# Reading a minibinder's interface with Gene 25-like lysozyme

The target is Gene 25-like lysozyme from Oscillospiraceae.

Target sequence: MTLGEAKIQLASSTMEDAEDICECLKVLYSARAGEQGLDRDFGISLDAVDKPTSVAKALLAAEIVRKTKKYEPRVEVVRIEWDTSKVGQGVLIPKVVLRSV

Starting binder sequence: LEFLKRSLTYFAYLLHRLVGGKEPAELEQVDPNAPLTYRKEGDSLVIRDIYGNENRFPIEKLKTEEGIEEALQYFAINYVYALLAANQ

Folding the sequences together gives this model.
Amino acid sequence: MTLGEAKIQLASSTMEDAEDICECLKVLYSARAGEQGLDRDFGISLDAVDKPTSVAKALLAAEIVRKTKKYEPRVEVVRIEWDTSKVGQGVLIPKVVLRSV
Amino acid sequence: LEFLKRSLTYFAYLLHRLVGGKEPAELEQVDPNAPLTYRKEGDSLVIRDIYGNENRFPIEKLKTEEGIEEALQYFAINYVYALLAANQ
């Protein structure tokens, strides 16, 4: 099971740095933890993929929340919605809803 | 985060038992070190964070996979926030 390209929704469209935040989050959510030689924690860990789908989604949500707090503290996750249209191909697509902190 | 994985796995087990009708009356706190608590009130599961905020999940909604996933996500996300707050 892998994460597809995350969709990002900021609750406030008036944030001046919103474009920079979205770009940071796109990079963060597309990277796999352990693949960045200079920072092995950067990115999303997929250790949850061996769990049942409902638990795996919750663990991935928690991972996204933890990494967002660590690497982009200007925002916080409000909720995550899952697009499961490609789950038969082993792909989960998160829509991450965030707000400014 | 290892405690989160254990707590969430057991919470998922409890939700499935609750939906199956085998233990509808009371839920015990299964991890005394968890920063969240939960209990059954009437026809709802109530999850309480460390700030005392409560969220209610109707048991009838938990009979759906979508409802179970919503409760699990809420638990997991707020567990992480509680751990981060405790480390300040």
């Amino acid at each position: 099971m892998t994460l597809g390209e995350a969709k990002i929704q900021l609750a406030s469209s008036t944030m001046e740095d919103a474009e920079d935040i979205c770009e940071c989050l796109k990079v963060l959510y597309s990277a796999r933890a352990g693949e960045q030689g200079l920072d092995r924690d950067f990115g999303i860990s997929l250790d949850a993929v061996d769990k049942p789908t409902s638990v795996a989604k919750a663990l991935l949500a928690a991972e996204i929340v933890r990494k967002t707090k660590k690497y982009e503290p200007r925002v916080e996750v409000v909720r995550i919605e899952w697009d499961t249209s490609k789950v038969g191909q082993g792909v989960l697509i998160p829509k991450v809803v965030l707000r400014s902190v | 985060l290892e405690f989160l994985k254990r707590s969430l796995t057991y919470f998922a087990y409890l939700l499935h038992r609750l939906v199956g009708g085998k233990e509808p009356a009371e839920l015990e706190q299964v991890d005394p070190n968890a920063p969240l608590t939960y209990r059954k009130e009437g026809d709802s599961l109530v999850i309480r964070d460390i700030y005392g905020n409560e969220n209610r999940f109707p048991i009838e909604k938990l009979k759906t996979e979508e409802g179970i996933e919503e409760a699990l996500q809420y638990f997991a996300i707020n567990y992480v926030y509680a751990l981060l707050a405790a480390n300040q």

Every structure and binding verdict here comes from computation, and none from experiment.

## Leu72→Arg

Can arginine replace Leu72, which sits in the binder's third helix against target Ser54? The substitution is predicted to be severely damaging. The mutant has no reliable pose, but a long, charged side chain plausibly fits this spot poorly.

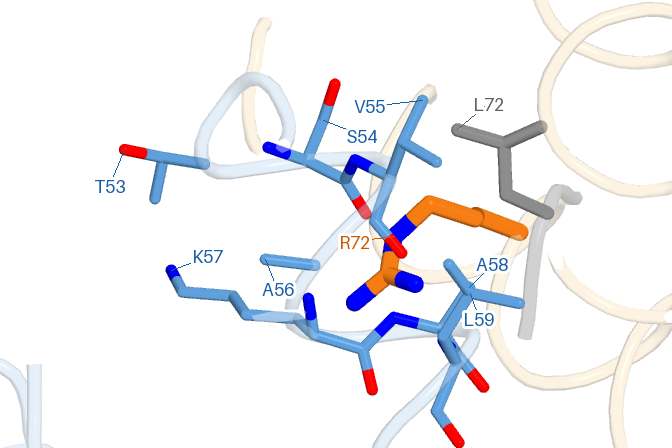
Leu72→Arg laid onto the parent's pose near target Thr53 to Leu59, with the old side chain gray, the new one orange and target residues blue. These views use one predicted model apiece and draw its polar contacts as dashes; the text goes by what most predictions agree on, which may be fewer bonds.

## Leu8→Phe

Leu8, in the binder's first helix, rests against target Val55, Ala58 and Leu59. How does phenylalanine fare there? The modelled interaction gets much weaker, and the binder's placement becomes uncertain. The ring may be too bulky for this nonpolar patch.

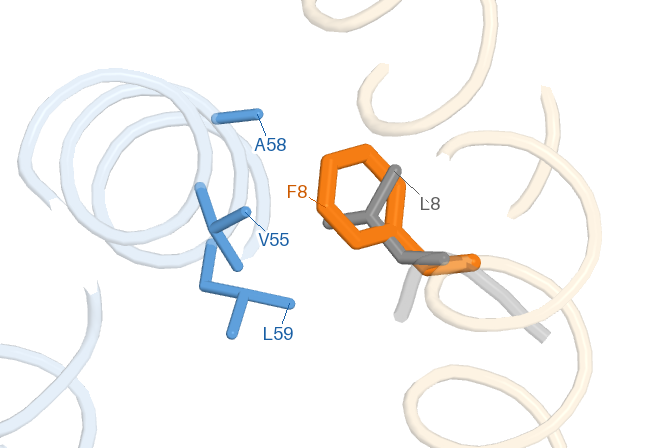
Leu8→Phe beside target Val55, Ala58 and Leu59.

## Leu8→Ser

What if serine faces those same three target residues in place of Leu8? This mutant is inferior by the score and also lacks a dependable pose. Serine probably covers too little nonpolar surface, so the two results suggest a preference for a medium-sized hydrophobic group.

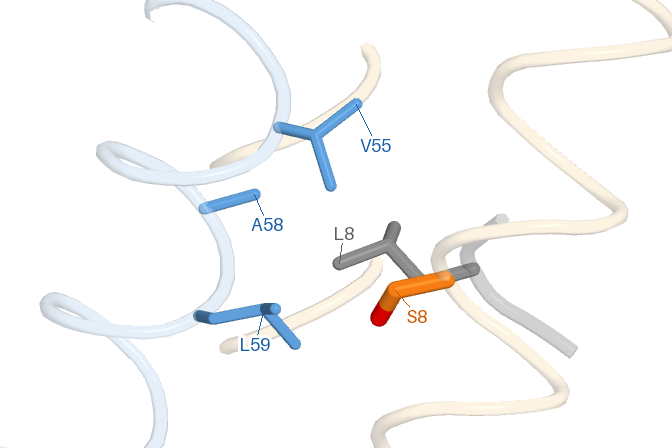
Leu8→Ser beside target Val55, Ala58 and Leu59.

## Gln73→Glu

In the third helix, binder Gln73 touches target Ala61 and hydrogen-bonds to the backbone of target Ile80. What happens when its amide becomes an acid? The substitution is predicted to be tolerated, though the parent sequence stays. Glutamate loses the hydrogen bond but still reaches Ala61, so its similar shape may be enough.

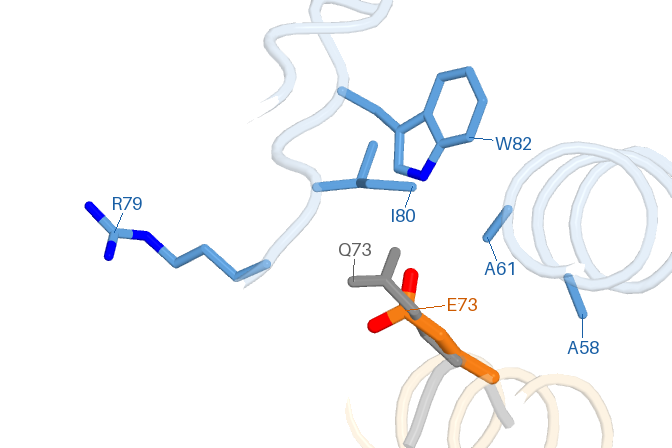
Gln73→Glu with target Ala61, Ile80 and Trp82.

## Leu4→Arg + Glu69→Ile + Leu72→Arg

Binder Leu4 grazes target Ala62, Glu69 meets target Ser54 and forms a salt bridge with Lys57, and Leu72 also meets Ser54. What comes of replacing all three? The mutant is far inferior by the score, with no trustworthy pose. Leu72→Arg alone costs heavily, so the other two substitutions cannot be judged.

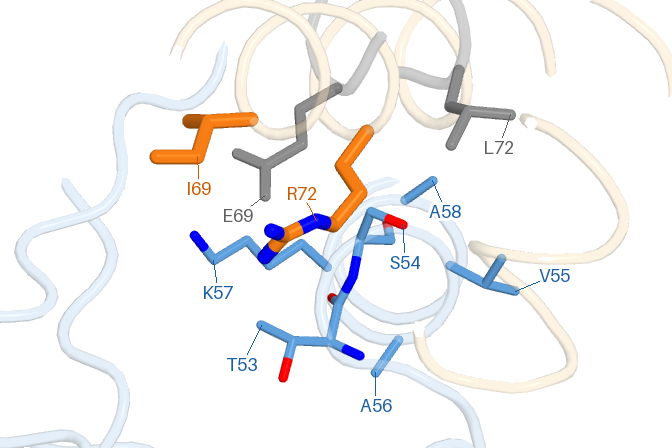
Leu72→Arg and Glu69→Ile laid onto the parent's pose near target Thr53 to Ala58.

## Leu72→Ile

Does it matter if Leu72, against target Ser54, becomes its isomer? The modelled interaction is essentially unchanged, and leucine stays. Isoleucine keeps the Ser54 contact, probably because it offers similar nonpolar bulk.

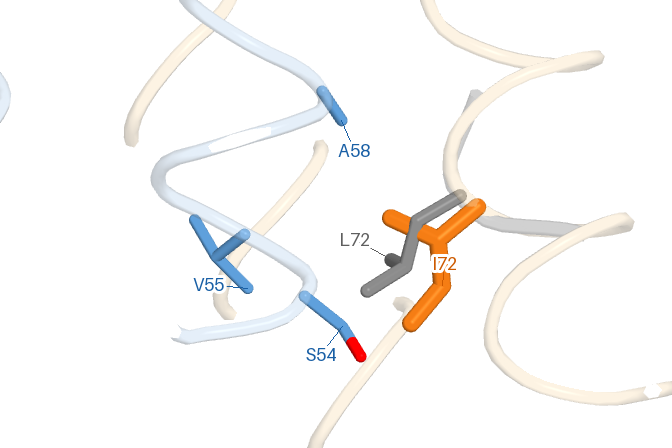
Leu72→Ile beside target Ser54, Val55 and Ala58.

## Leu4→Gly

Leu4, in the binder's first helix, only brushes target Ala62. What does removing its side chain do? The substitution is predicted to be damaging, and the mutant cannot be placed with confidence. Glycine may loosen the helix or remove packing that supports it.

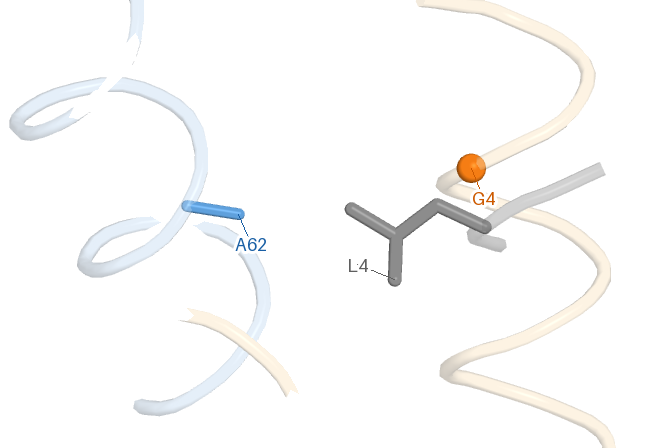
Leu4→Gly near target Ala62.

## Tyr81→Arg

Tyr81, in the binder's third helix, lies against target Val65 and hydrogen-bonds to the backbone of Val77 in a target strand. How does arginine compare? It is superior by the score and enters the parent sequence. Arg81 keeps the hydrogen bond but leaves Val65, while binder Leu84 gains contact with target Arg66. A flexible donor may let the helix settle differently.

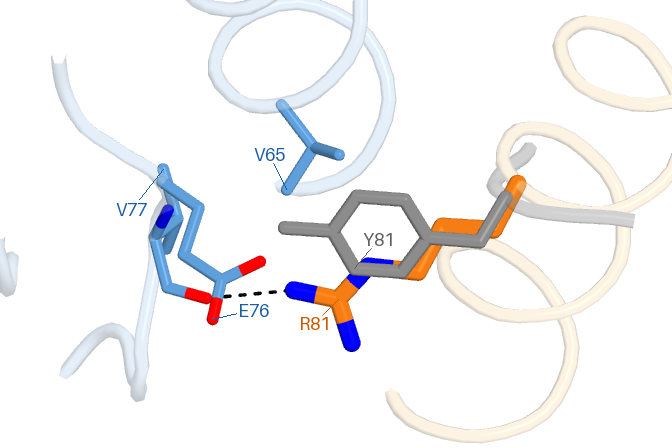
Tyr81→Arg with target Val65, Glu76 and Val77.

## Leu83→Glu

Leu83, late in the binder's third helix, has no consistent target partner. What does an acid do here? The modelled interaction gets stronger, and the substitution is carried forward. Glu83 forms a salt bridge with target Arg66, which loses its contact with binder Leu1. The new charge pair likely outweighs that loss.

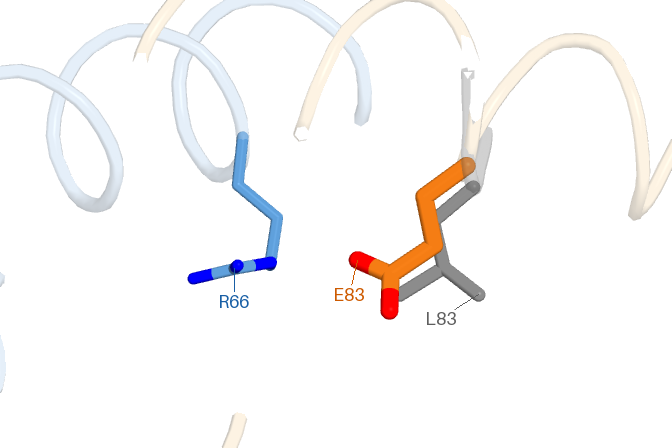
Leu83→Glu beside target Arg66.

## Glu69→Asp

Binder Glu69, in the third helix, touches target Ser54 and pairs with target Lys57. What follows from shortening it? The mutant is about level by the score and is not adopted. Aspartate gives up Ser54 but keeps the salt bridge, suggesting that length matters little while the charges still meet.

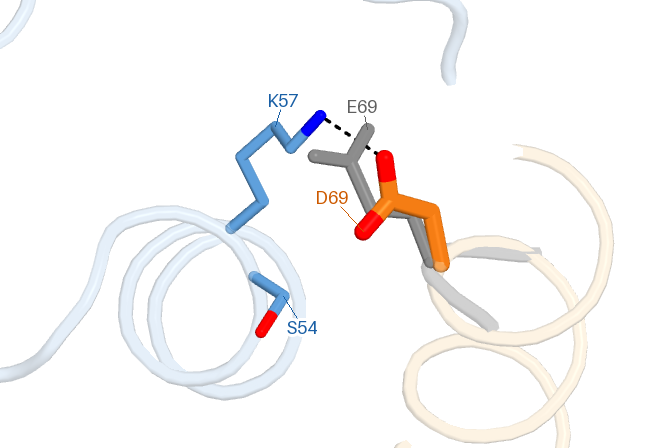
Glu69→Asp with target Ser54 and Lys57.

## Lys5→Gln + Glu69→Asp + Arg81→Tyr

Binder Lys5 leans on target Leu59, Glu69 engages target Ser54 and Lys57, and Arg81 bonds to the target's Val77 backbone. How do these substitutions add up? Together they are predicted to be tolerated, leaving the parent sequence as it is.

Gln5 touches target Lys51 and Leu59, Asp69 keeps the salt bridge and hydrogen-bonds to Ser54, and Tyr81 trades the backbone bond for contact with target Val65. Binder Ile77 loses target Ala61. Gains and losses may cancel.

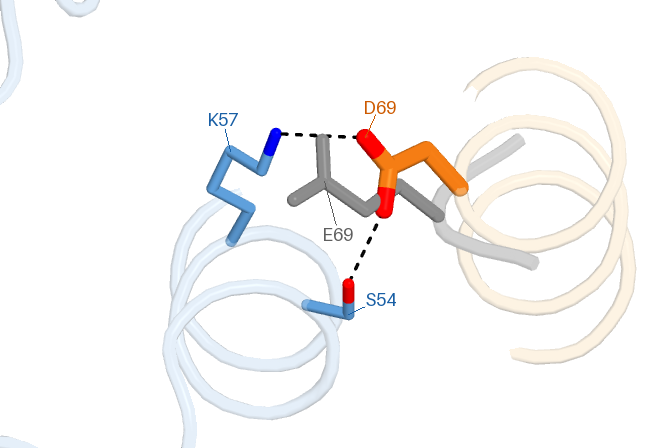
Glu69→Asp in the triple mutant, with target Ser54 and Lys57.

## Gln73→Ser

In the current parent sequence, Gln73 touches target Ala61 and hydrogen-bonds to target Trp82 and the Ile80 backbone. Can a smaller polar residue serve? The modelled interaction gets far weaker. Serine only skims target Lys57, Ala58 and Ala61. Since glutamate is tolerated without the backbone bond, lost reach is the likelier cause.

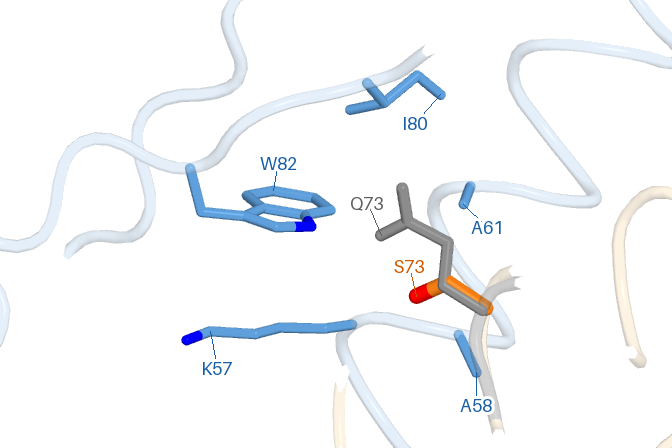
Gln73→Ser with target Lys57, Ala58, Ala61, Ile80 and Trp82.

## Leu4→Trp

Binder Leu4 now sits against target Leu59. What does a large aromatic side chain bring? It is predicted to be highly damaging, even though tryptophan touches both Leu59 and target Ala62. The contacts do not explain this, although its bulk may strain the surrounding packing.

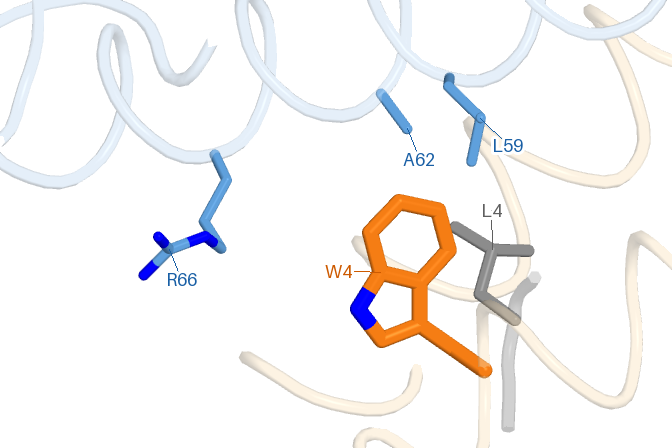
Leu4→Trp near target Leu59, Ala62 and Arg66.

## Lys5→Gln

Lys5 contacts target Leu59 from the binder's first helix. What does glutamine do on its own? The modelled interaction holds roughly steady, and the parent sequence is retained. Gln5 keeps Leu59 and adds target Lys51, so the positive charge seems dispensable. Elsewhere, binder Gln73 swaps its bond to target Trp82 for packing against Ile80, and binder Ile77 leaves target Ala61.

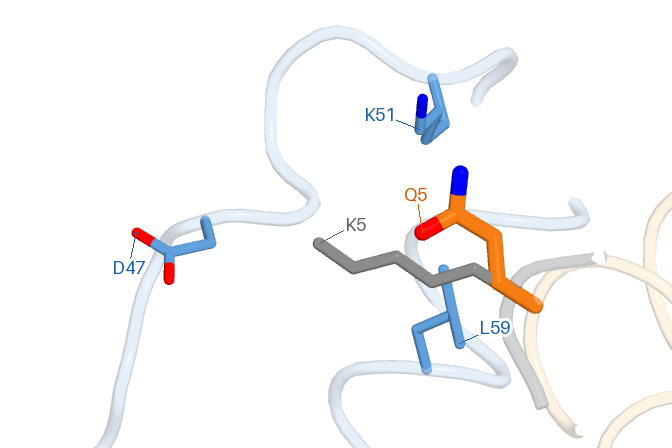
Lys5→Gln near target Asp47, Lys51 and Leu59.

## Leu72→Thr

Can threonine take over from Leu72 against target Ser54? The mutant is inferior by the score. Thr72 makes only glancing contact with target Ser54, Val55 and Ala58. Taken with arginine and isoleucine, this points to a need for a nonpolar group of about leucine's size.

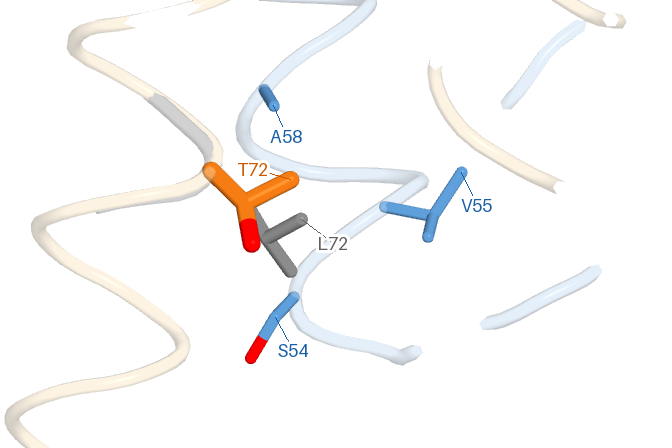
Leu72→Thr beside target Ser54, Val55 and Ala58.

## Lys5→Gln + Glu66→Lys + Arg81→Tyr

Binder Lys5 touches target Leu59, Glu66 in the third helix has no lasting target contact, and Arg81 bonds to the target's Val77 backbone. Where does this combination land? It is superior by the score and becomes the parent sequence.

Gln5 keeps Leu59, and binder Lys66 still has no steady partner. Tyr81 holds the backbone bond while touching target Val65 and Glu76. Binder Gln73 gains packing against target Ile80 but loses its Trp82 bond, and binder Glu69 and Ile77 leave target Ser54 and Ala61, respectively. Fuller tyrosine contacts or the altered charge may help, but no substitution can take the credit alone.

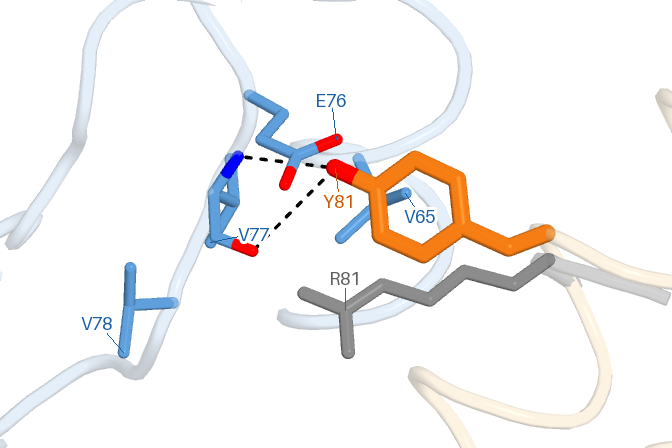
Arg81→Tyr with target Val65, Glu76, Val77 and Val78.

## Gln5→Lys + Glu69→Asp + Tyr81→Lys

Binder Gln5 meets target Leu59, Glu69 pairs with target Lys57, and Tyr81 engages target Val65, Glu76 and Val77. What happens when all three change? The modelled interaction gets weaker, so none is kept.

Lys5 and Asp69 retain those partners, but Lys81 finds no stable one. Binder Gln73 trades its packing against target Ile80 for the Trp82 bond, and binder Leu84 gains target Arg66. The loss at position 81 is a likely cause, though it is not tested separately.

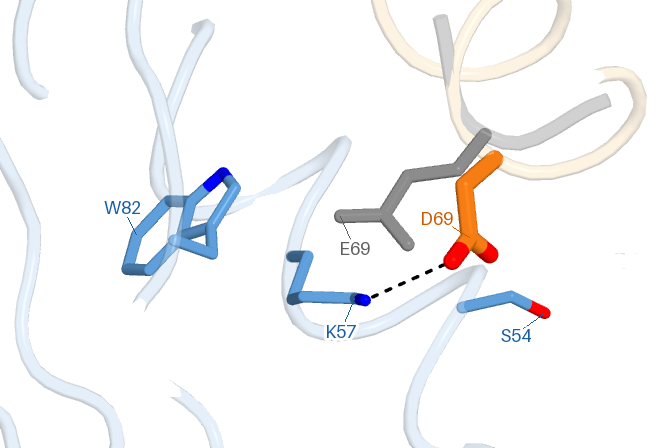
Glu69→Asp in this combination, with target Ser54, Lys57 and Trp82.

## What this target wants from a binder

The best design differs from the start by Lys5→Gln + Glu66→Lys + Leu83→Glu, with position 81 back at tyrosine. It is far superior to the start by the score, and its interface is confidently predicted.

Final sequence: LEFLQRSLTYFAYLLHRLVGGKEPAELEQVDPNAPLTYRKEGDSLVIRDIYGNENRFPIEKLKTEKGIEEALQYFAINYVYAELAANQ

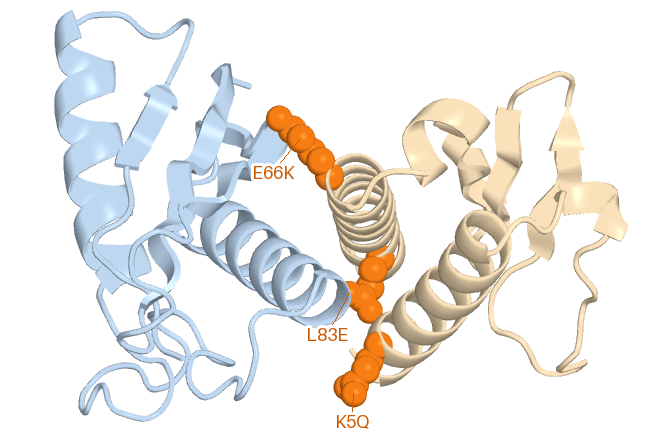
The final complex, with the target pale blue, the binder pale orange and side chains that differ from the start as orange spheres.

The predictions favor nonpolar side chains of modest size along the target's helical surface. Binder Leu4 and Leu8 cover target Leu59, Leu8 and Ala76 meet target Ala58, and leucine or isoleucine at 72 suits target Ser54. Further along, binder Ile77, Val80 and Leu84 together cover target Ala62, Val65, Arg66 and Lys69.

Around this core, they favor acids at binder positions 69 and 83, facing target Lys57 and Arg66. Position 73 does best with glutamine's reach, and position 81 with tyrosine or arginine, either of which can bond to the target's Val77 backbone. Position 5 accepts lysine or glutamine.

The predictions disfavor tryptophan or glycine at binder position 4, phenylalanine or serine at 8, arginine or threonine at 72, serine at 73 and, less certainly, lysine at 81.